# Reshaping a minibinder against Killer protein

The target was Killer protein, and the starting binder was a 90-residue minibinder that met it with two helices.

Target sequence: MAIVSFKHKGLKLFYTTGSTKAIRPDHVKKLRVILTALTSATTPDMLRAPAFKMHPLKGELTGYYSIWVNGNWRVTFRFIGTDVELVDYQDYH

Starting binder: DDDEDEDDDEEFERLMKKLEKLFEEMREIARAGGGGEQPKKLRKKYEKVMKKFQKVLWKLNRLLERKDRREERRERRRRRRRRRRKKHNQ

The predicted pose of the binder on its target:
């Protein structure tokens, strides 16, 4: 159980150092919660907290999940075994 | 109303520390499984700690939802005050 990779460099920097350079200030607390949960998760069921509004993605992103941050912002990721990979943080307008 | 924000910020940090402690406990149990202790006992202990972890995660999410609702109410009040000032100045 670990996050093994990120697609978003600023989120990786936040995760590894705490730097909020590329993080919206109003997302910092929610991202701390999300990243702690992703680090600990071994199955999707561990992430089904209502405030996450977690759901699987379709199409090109089949196999990925989406967690709601705020507004149109999402964290997306995929499981690889009991680990989490390719964690991204985007405005989905 | 700043008192509610300060109380929530203190509670957030308390719950985050608890969440991090429970995660470290789960890691320690997983590490101990390589040391020859009964796997069945370790698995049950791990699951109990994981359930506590999920409860704390739930509380953190509810706390953040309450903060978002308060900020939304404040923004509505700010918009109403701005409109009332414009009407008064006409």
């Amino acid at each position: 159980m670990a996050i093994v990779s990120f697609k978003h460099k600023g989120l990786k920097l936040f995760y590894t150092t705490g730097s909020t350079k590329a993080i919206r200030p109003d997302h910092v607390k929610k991202l701390r919660v999300i990243l702690t949960a992703l680090t600990s998760a071994t199955t999707p069921d561990m992430l089904r907290a209502p405030a996450f509004k977690m759901h699987p993605l379709k199409g090109e992103l089949t196999g990925y999940y989406s967690i709601w941050v705020n507004g149109n912002w999402r964290v997306t990721f995929r499981f690889i075994g009991t680990d989490v990979e390719l964690v991204d943080y985007q405005d989905y307008h | 109303d700043d008192d509610e924000d300060e109380d929530d910020d203190e509670e957030f940090e308390r719950l985050m520390k608890k969440l991090e402690k429970l995660f470290e406990e789960m890691r320690e149990i997983a590490r101990a499984g390589g040391g020859g202790e009964q796997p069945k006992k370790l698995r049950k202990k791990y699951e109990k700690v994981m359930k506590k972890f999920q409860k704390v995660l739930w509380k953190l999410n509810r706390l953040l939802e309450r903060k978002d609702r308060r900020e939304e109410r404040r923004e509505r009040r700010r918009r109403r005050r701005r409109r009332r000032r414009k009407k008064h100045n006409q």

The site on the target was largely helical. It included basic K29, K30 and R32, a stretch from V33 to S40, and a nonpolar patch of M46, A49, P50, A51 and F52. All structures and outcomes here were computed, and none was measured in an experiment. Each mutant was built on the incumbent, the best design so far, and compared with it. Swapped positions always belong to the binder.

## M to Q at position 26, L to K at 64, E to L at 65

This mutant ranked far lower than the start, and the model could not place it reliably. In helix 2, L64 had rested against target K29 and K30, so a lysine there may have been repelled. E65 had only grazed target A51, and M26 in helix 1 had lacked a consistent partner. No single swap could be blamed.

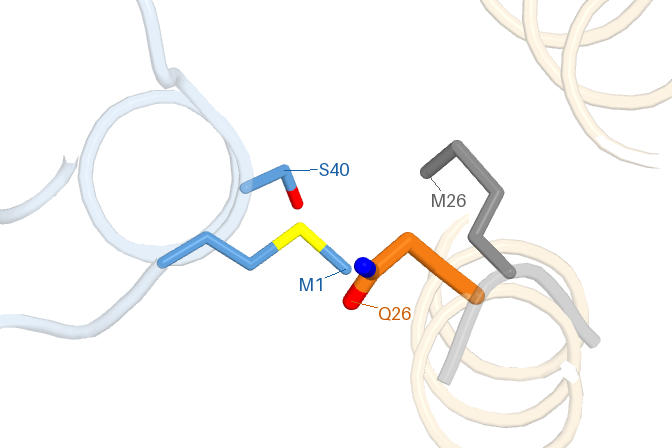
M to Q at position 26, overlaid on the earlier pose near target M1 and S40, with the old side chain gray, the new one orange and target residues blue. Only one of the repeated predictions is pictured each time, with dashes for its possible hydrogen bonds; a bond that most other predictions lack is treated as absent in the text.

## R to V at position 27, N to Q at 61

Computed binding went down. R27 in helix 1 had leaned on target M1, which the shorter valine scarcely reached. In helix 2, glutamine kept asparagine's contact with target A51. Lost reach at 27 was a plausible cause, though neither swap was tested alone.

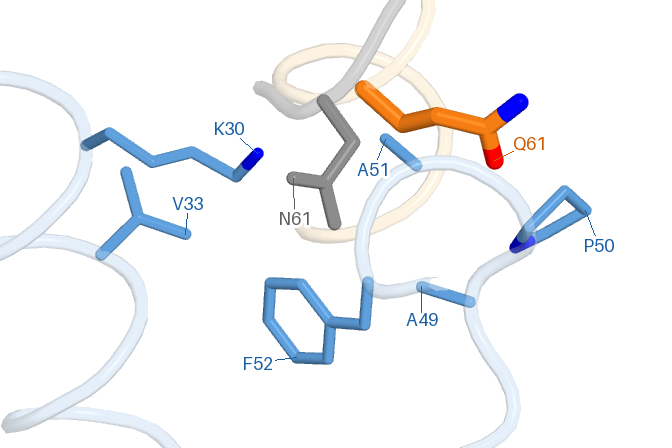
N to Q at position 61, with target A49, P50, A51 and F52.

## M to S at position 16, D to N at 68

By the model, this mutant was far less likely to bind, and no dependable pose emerged. M16 in helix 1 had covered target R32 and V33, whereas D68 in helix 2 had just brushed target N70. Serine probably removed useful nonpolar surface, although the lost charge at 68 may also have mattered.

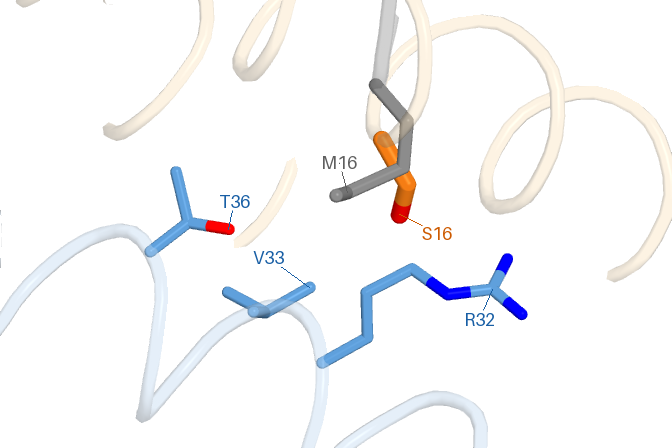
M to S at position 16, with target R32, V33 and T36.

## M to Q at position 26

Alone, this swap came out ahead in the prediction and was carried forward. Where methionine had found no regular partner, glutamine lay against target T42 and M46 and hydrogen-bonded to T42, suggesting that an amide suited this partly polar edge. Binder N61 also traded packing on target A51 for a hydrogen bond to its backbone. The first mutant's collapse therefore seemed to involve its swaps at 64 or 65.

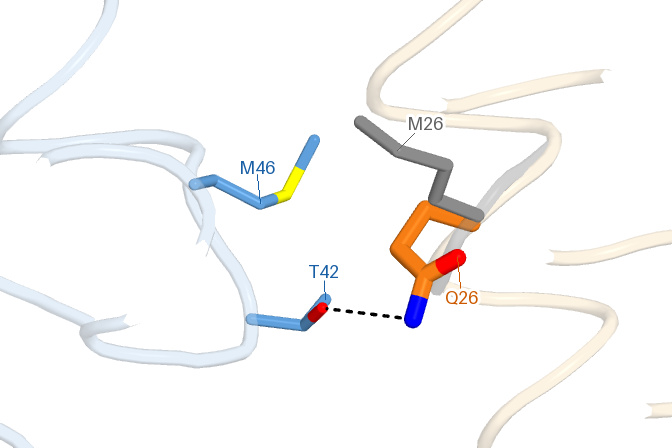
M to Q at position 26, with the old binder overlaid on the new pose near target T42 and M46.

## L to F at position 60

The mutant was predicted to bind far more weakly. Both side chains met target V33 from helix 2, but binder R27 lost a hydrogen bond to the backbone of target S40, and binder K67 left target K29. The larger ring may have disturbed how the helices sat.

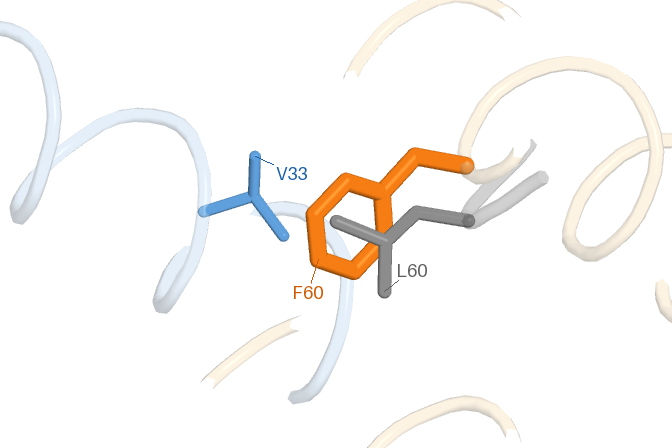
L to F at position 60, with target V33.

## F to P at position 23, L to S at 60

The ranking stayed about level, so the incumbent remained. F23 in helix 1 had spanned target T36, A37, S40, A41 and M46; proline touched only S40, while S60 still met target V33. The pose shifted, bringing binder M16 onto target R32 and binder L19 onto target T36. Such gains may have offset the lost contacts and proline's tendency to disrupt helices.

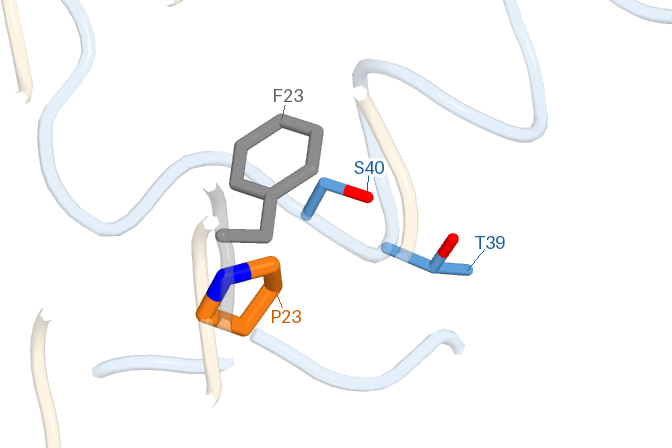
F to P at position 23, with the old binder overlaid on the new pose near target T39 and S40.

## F to V at position 23, F to Y at 53

Computed binding went up sharply, and this mutant became the incumbent. V23 settled against target T36, T39 and S40. In helix 2, F53 had contacted target M46, A49 and F52, whereas tyrosine lay against S40.

The binder shifted, its E20 forming a salt bridge with target R32 while its Q26 left target T42 and M46. As with proline, a smaller residue at 23 accompanied new packing by binder M16 and L19. Removing bulk perhaps let helix 1 seat better, but the credit belonged to the pair.

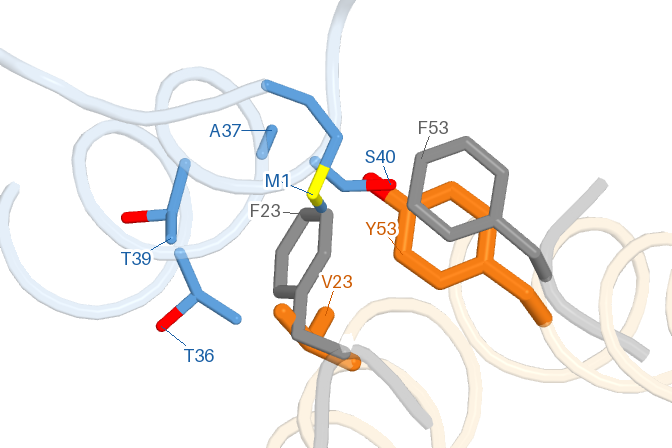
F to V at position 23 and F to Y at 53, with the old binder overlaid on the new pose near target T36, T39 and S40.

## R to L at position 27, A to R at 30, N to D at 61

The prediction was essentially a tie, and the swaps were dropped. Leucine gave up arginine's hold on target M1 and only skimmed T39. In helix 1, R30 hydrogen-bonded to the backbone of target S40, where alanine had made no lasting contact, but binder Q26 lost its own bond there. D61 kept the backbone bond to target A51. Gains and losses may have cancelled.

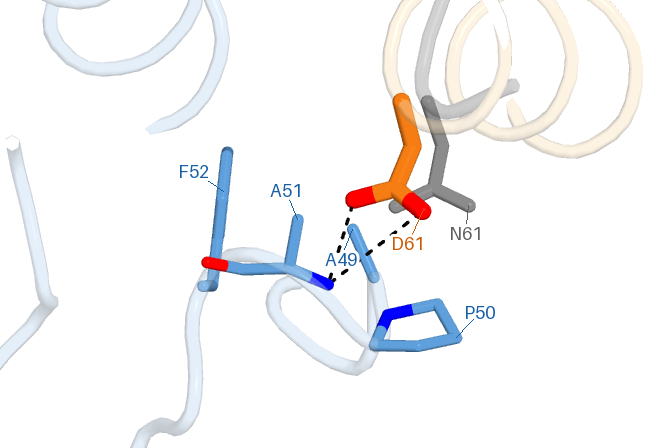
N to D at position 61, with target A49, P50, A51 and F52.

## R to L at position 27, E to R at 65

This pair ranked lower. Leucine still touched target M1 but had no polar group to replace arginine's bond to that backbone. E65 had packed against target A51, which arginine hardly met. Binder Q26 also lost its bond to target S40, and new packing elsewhere apparently did not compensate.

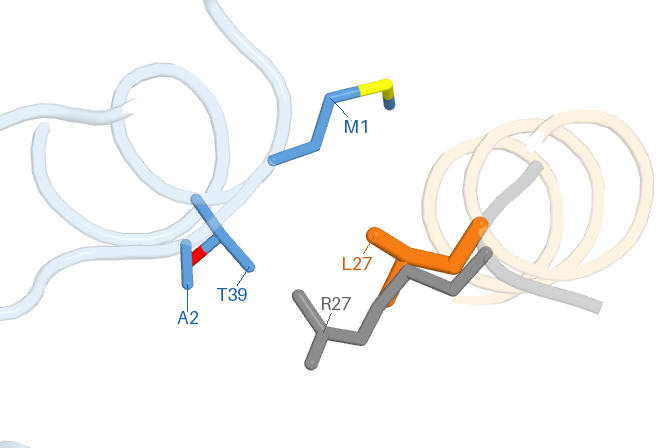
R to L at position 27, with target M1, A2 and T39.

## D to E at position 5, A to R at 30, M to Y at 50

The mutant was predicted to bind more tightly, and all three swaps entered the incumbent. In helix 2, M50 had merely grazed target S40 and M46, whereas tyrosine packed against M46. Aromatic rings pair well with methionine, which offered one explanation, though this swap was not isolated. In helix 1, position 5 still had no steady partner, and R30 lightly touched target M1, T42 and T82.

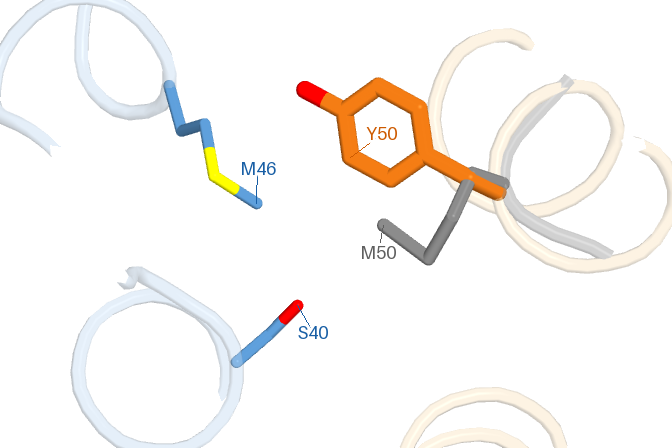
M to Y at position 50, with target S40 and M46.

## N to D at position 61

This swap came out behind in the prediction. Aspartate kept the contact with target A49 and the bond to the A51 backbone, and added packing on P50 and A51. However, binder D68 lost its salt bridge to target K30. Placing a charge beside a nonpolar patch may have carried a cost that the accompanying swaps masked in the earlier tie.

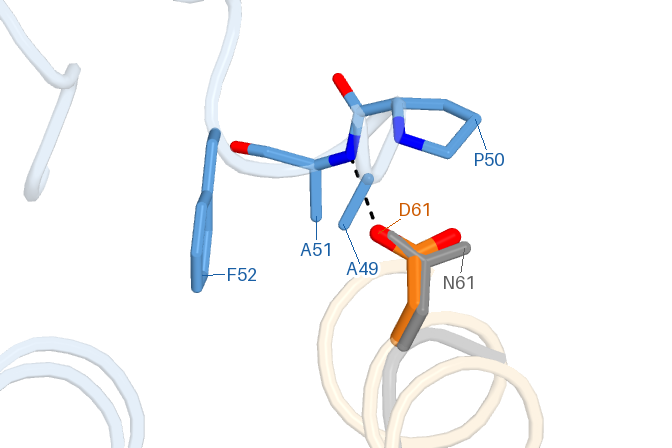
N to D at position 61, beside target A49 through F52.

## F to K at position 12, L to F at 19

Computed binding fell with these helix 1 swaps. F12 had covered target K29 and V33; lysine lost V33 and put a positive charge beside K29. F19 kept leucine's contact with target T36 and added A37. The chemistry at 12 looked the likelier liability.

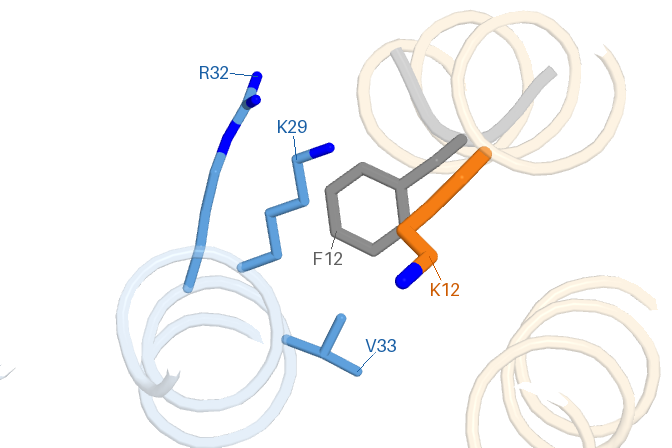
F to K at position 12, with target K29, R32 and V33.

## D to F at position 68

The model judged this mutant far less likely to bind. Aspartate had formed a salt bridge with target K30 and rested against target W68, while phenylalanine only brushed target N70. Binder L64 and E65 also came off target A51. The charge pair probably helped anchor this end of helix 2.

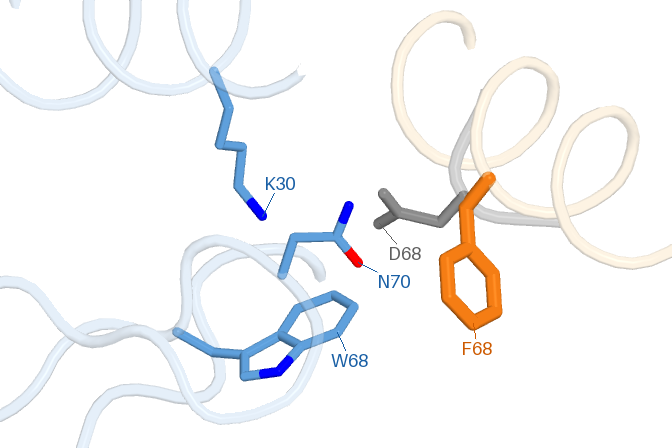
D to F at position 68, with target K30, W68 and N70.

## L to F at position 19, E to Q at 71

Computed binding hardly moved, and the incumbent stayed. F19 again reached target A37 as well as T36. In helix 2, glutamine lost glutamate's hydrogen bond to target N70 and just grazed target D26 and N70. Unless the effects cancelled, position 19 tolerated a ring, which strengthened the suspicion against lysine at 12.

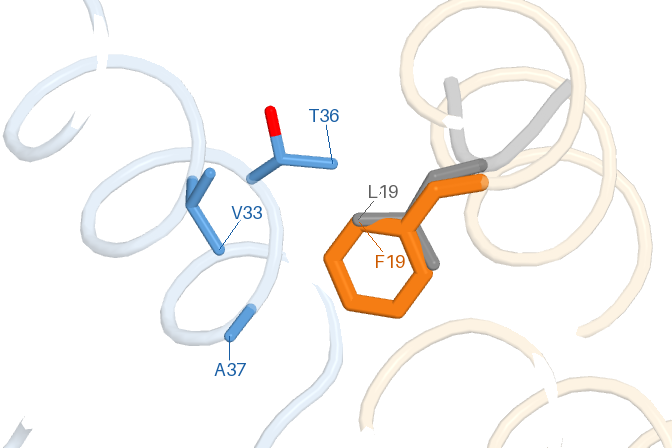
L to F at position 19, with target V33, T36 and A37.

## E to D at position 20, Q to W at 26, Y to V at 50

This mutant came out far behind in the prediction. The shorter acid at 20, in helix 1, lost the salt bridge to target R32. Tryptophan lay against target S40 and T42 without glutamine's hydrogen bond to S40, and V50 no longer reached target M46. Any of these losses could have contributed.

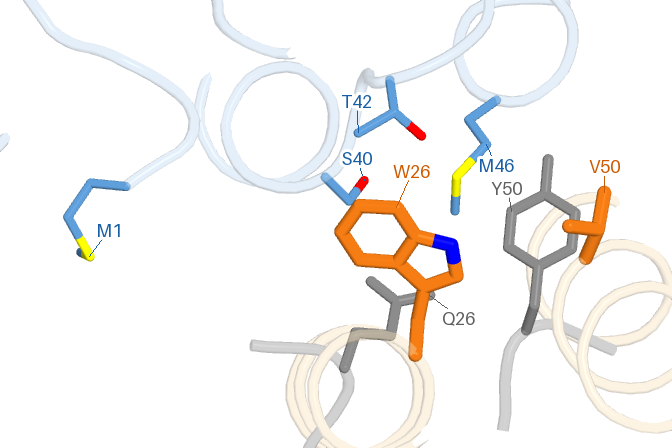
Q to W at position 26 and Y to V at 50, with target M1, S40, T42 and M46.

## E to R at position 20, R to D at 30, L to I at 64

Weaker binding was predicted. Arginine at 20 replaced the salt bridge to target R32 with two positive charges close together, a likely penalty. D30 packed against target M1, which arginine had only skimmed. L64 had contacted target K30, V33 and A51, whereas isoleucine met K29 and K30.

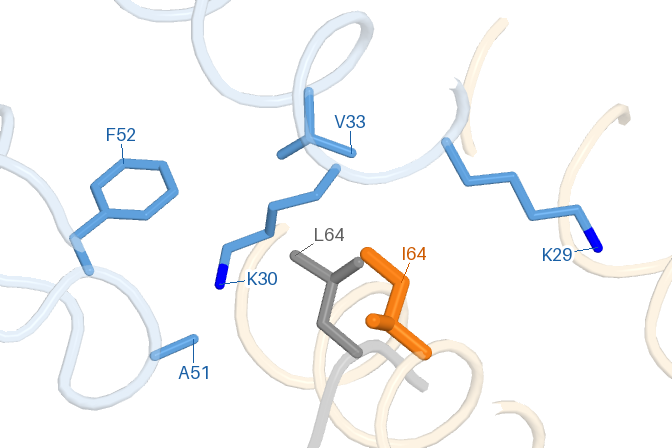
L to I at position 64, with target K29, K30, V33 and A51.

## M to L at position 16, L to I at 64

These conservative swaps ranked far lower. L16 kept target R32 and V33 but lost T36, and I64 kept target K30 and V33 but lost A51. The salt bridge from binder E20 to target R32 also disappeared. Both positions stayed nonpolar, so reach and branching probably mattered, although their separate costs were unknown.

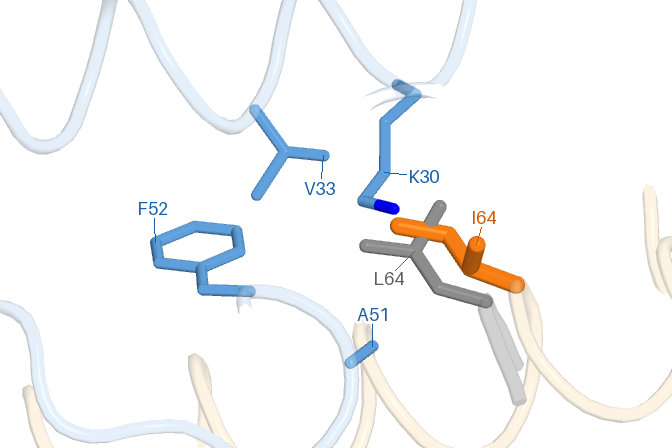
L to I at position 64, with target K30, V33, A51 and F52.

## The final design

The best design was the incumbent formed by the swaps at 5, 30 and 50. It ranked far higher than the start, with a confidently predicted interface. It carried D to E at position 5, F to V at 23, M to Q at 26, A to R at 30, M to Y at 50 and F to Y at 53.

Final binder: DDDEEEDDDEEFERLMKKLEKLVEEQREIRRAGGGGEQPKKLRKKYEKVYKKYQKVLWKLNRLLERKDRREERRERRRRRRRRRRKKHNQ

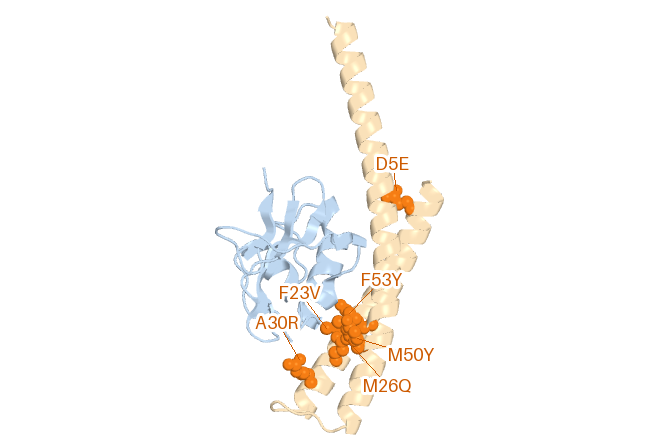
The final complex, with the target pale blue, the binder pale orange and side chains that differ from the start as orange spheres.

## What this target wanted from a binder

The predictions favored acids facing the target's basic residues: binder D9 with target K29, binder E13 and E20 with target R32, and binder D68 with target K30. Between them, they favored nonpolar binder residues F12, M16, L19 and L64 around target V33 and T36.

They also favored compact V23 together with Y53 near target S40, and designs with Y50 against target M46. Neutral amides suited binder positions 26 and 61, which hydrogen-bonded to target S40 and the backbone of target A51, respectively.

The clearest things to avoid, each tested alone, were phenylalanine at 60 or 68 and aspartate at 61. On the less direct evidence of combined swaps, the predictions also disfavored positive charge at 12, 20, 64 or 65, shorter side chains at 16, 20 or 50, and isoleucine at 64.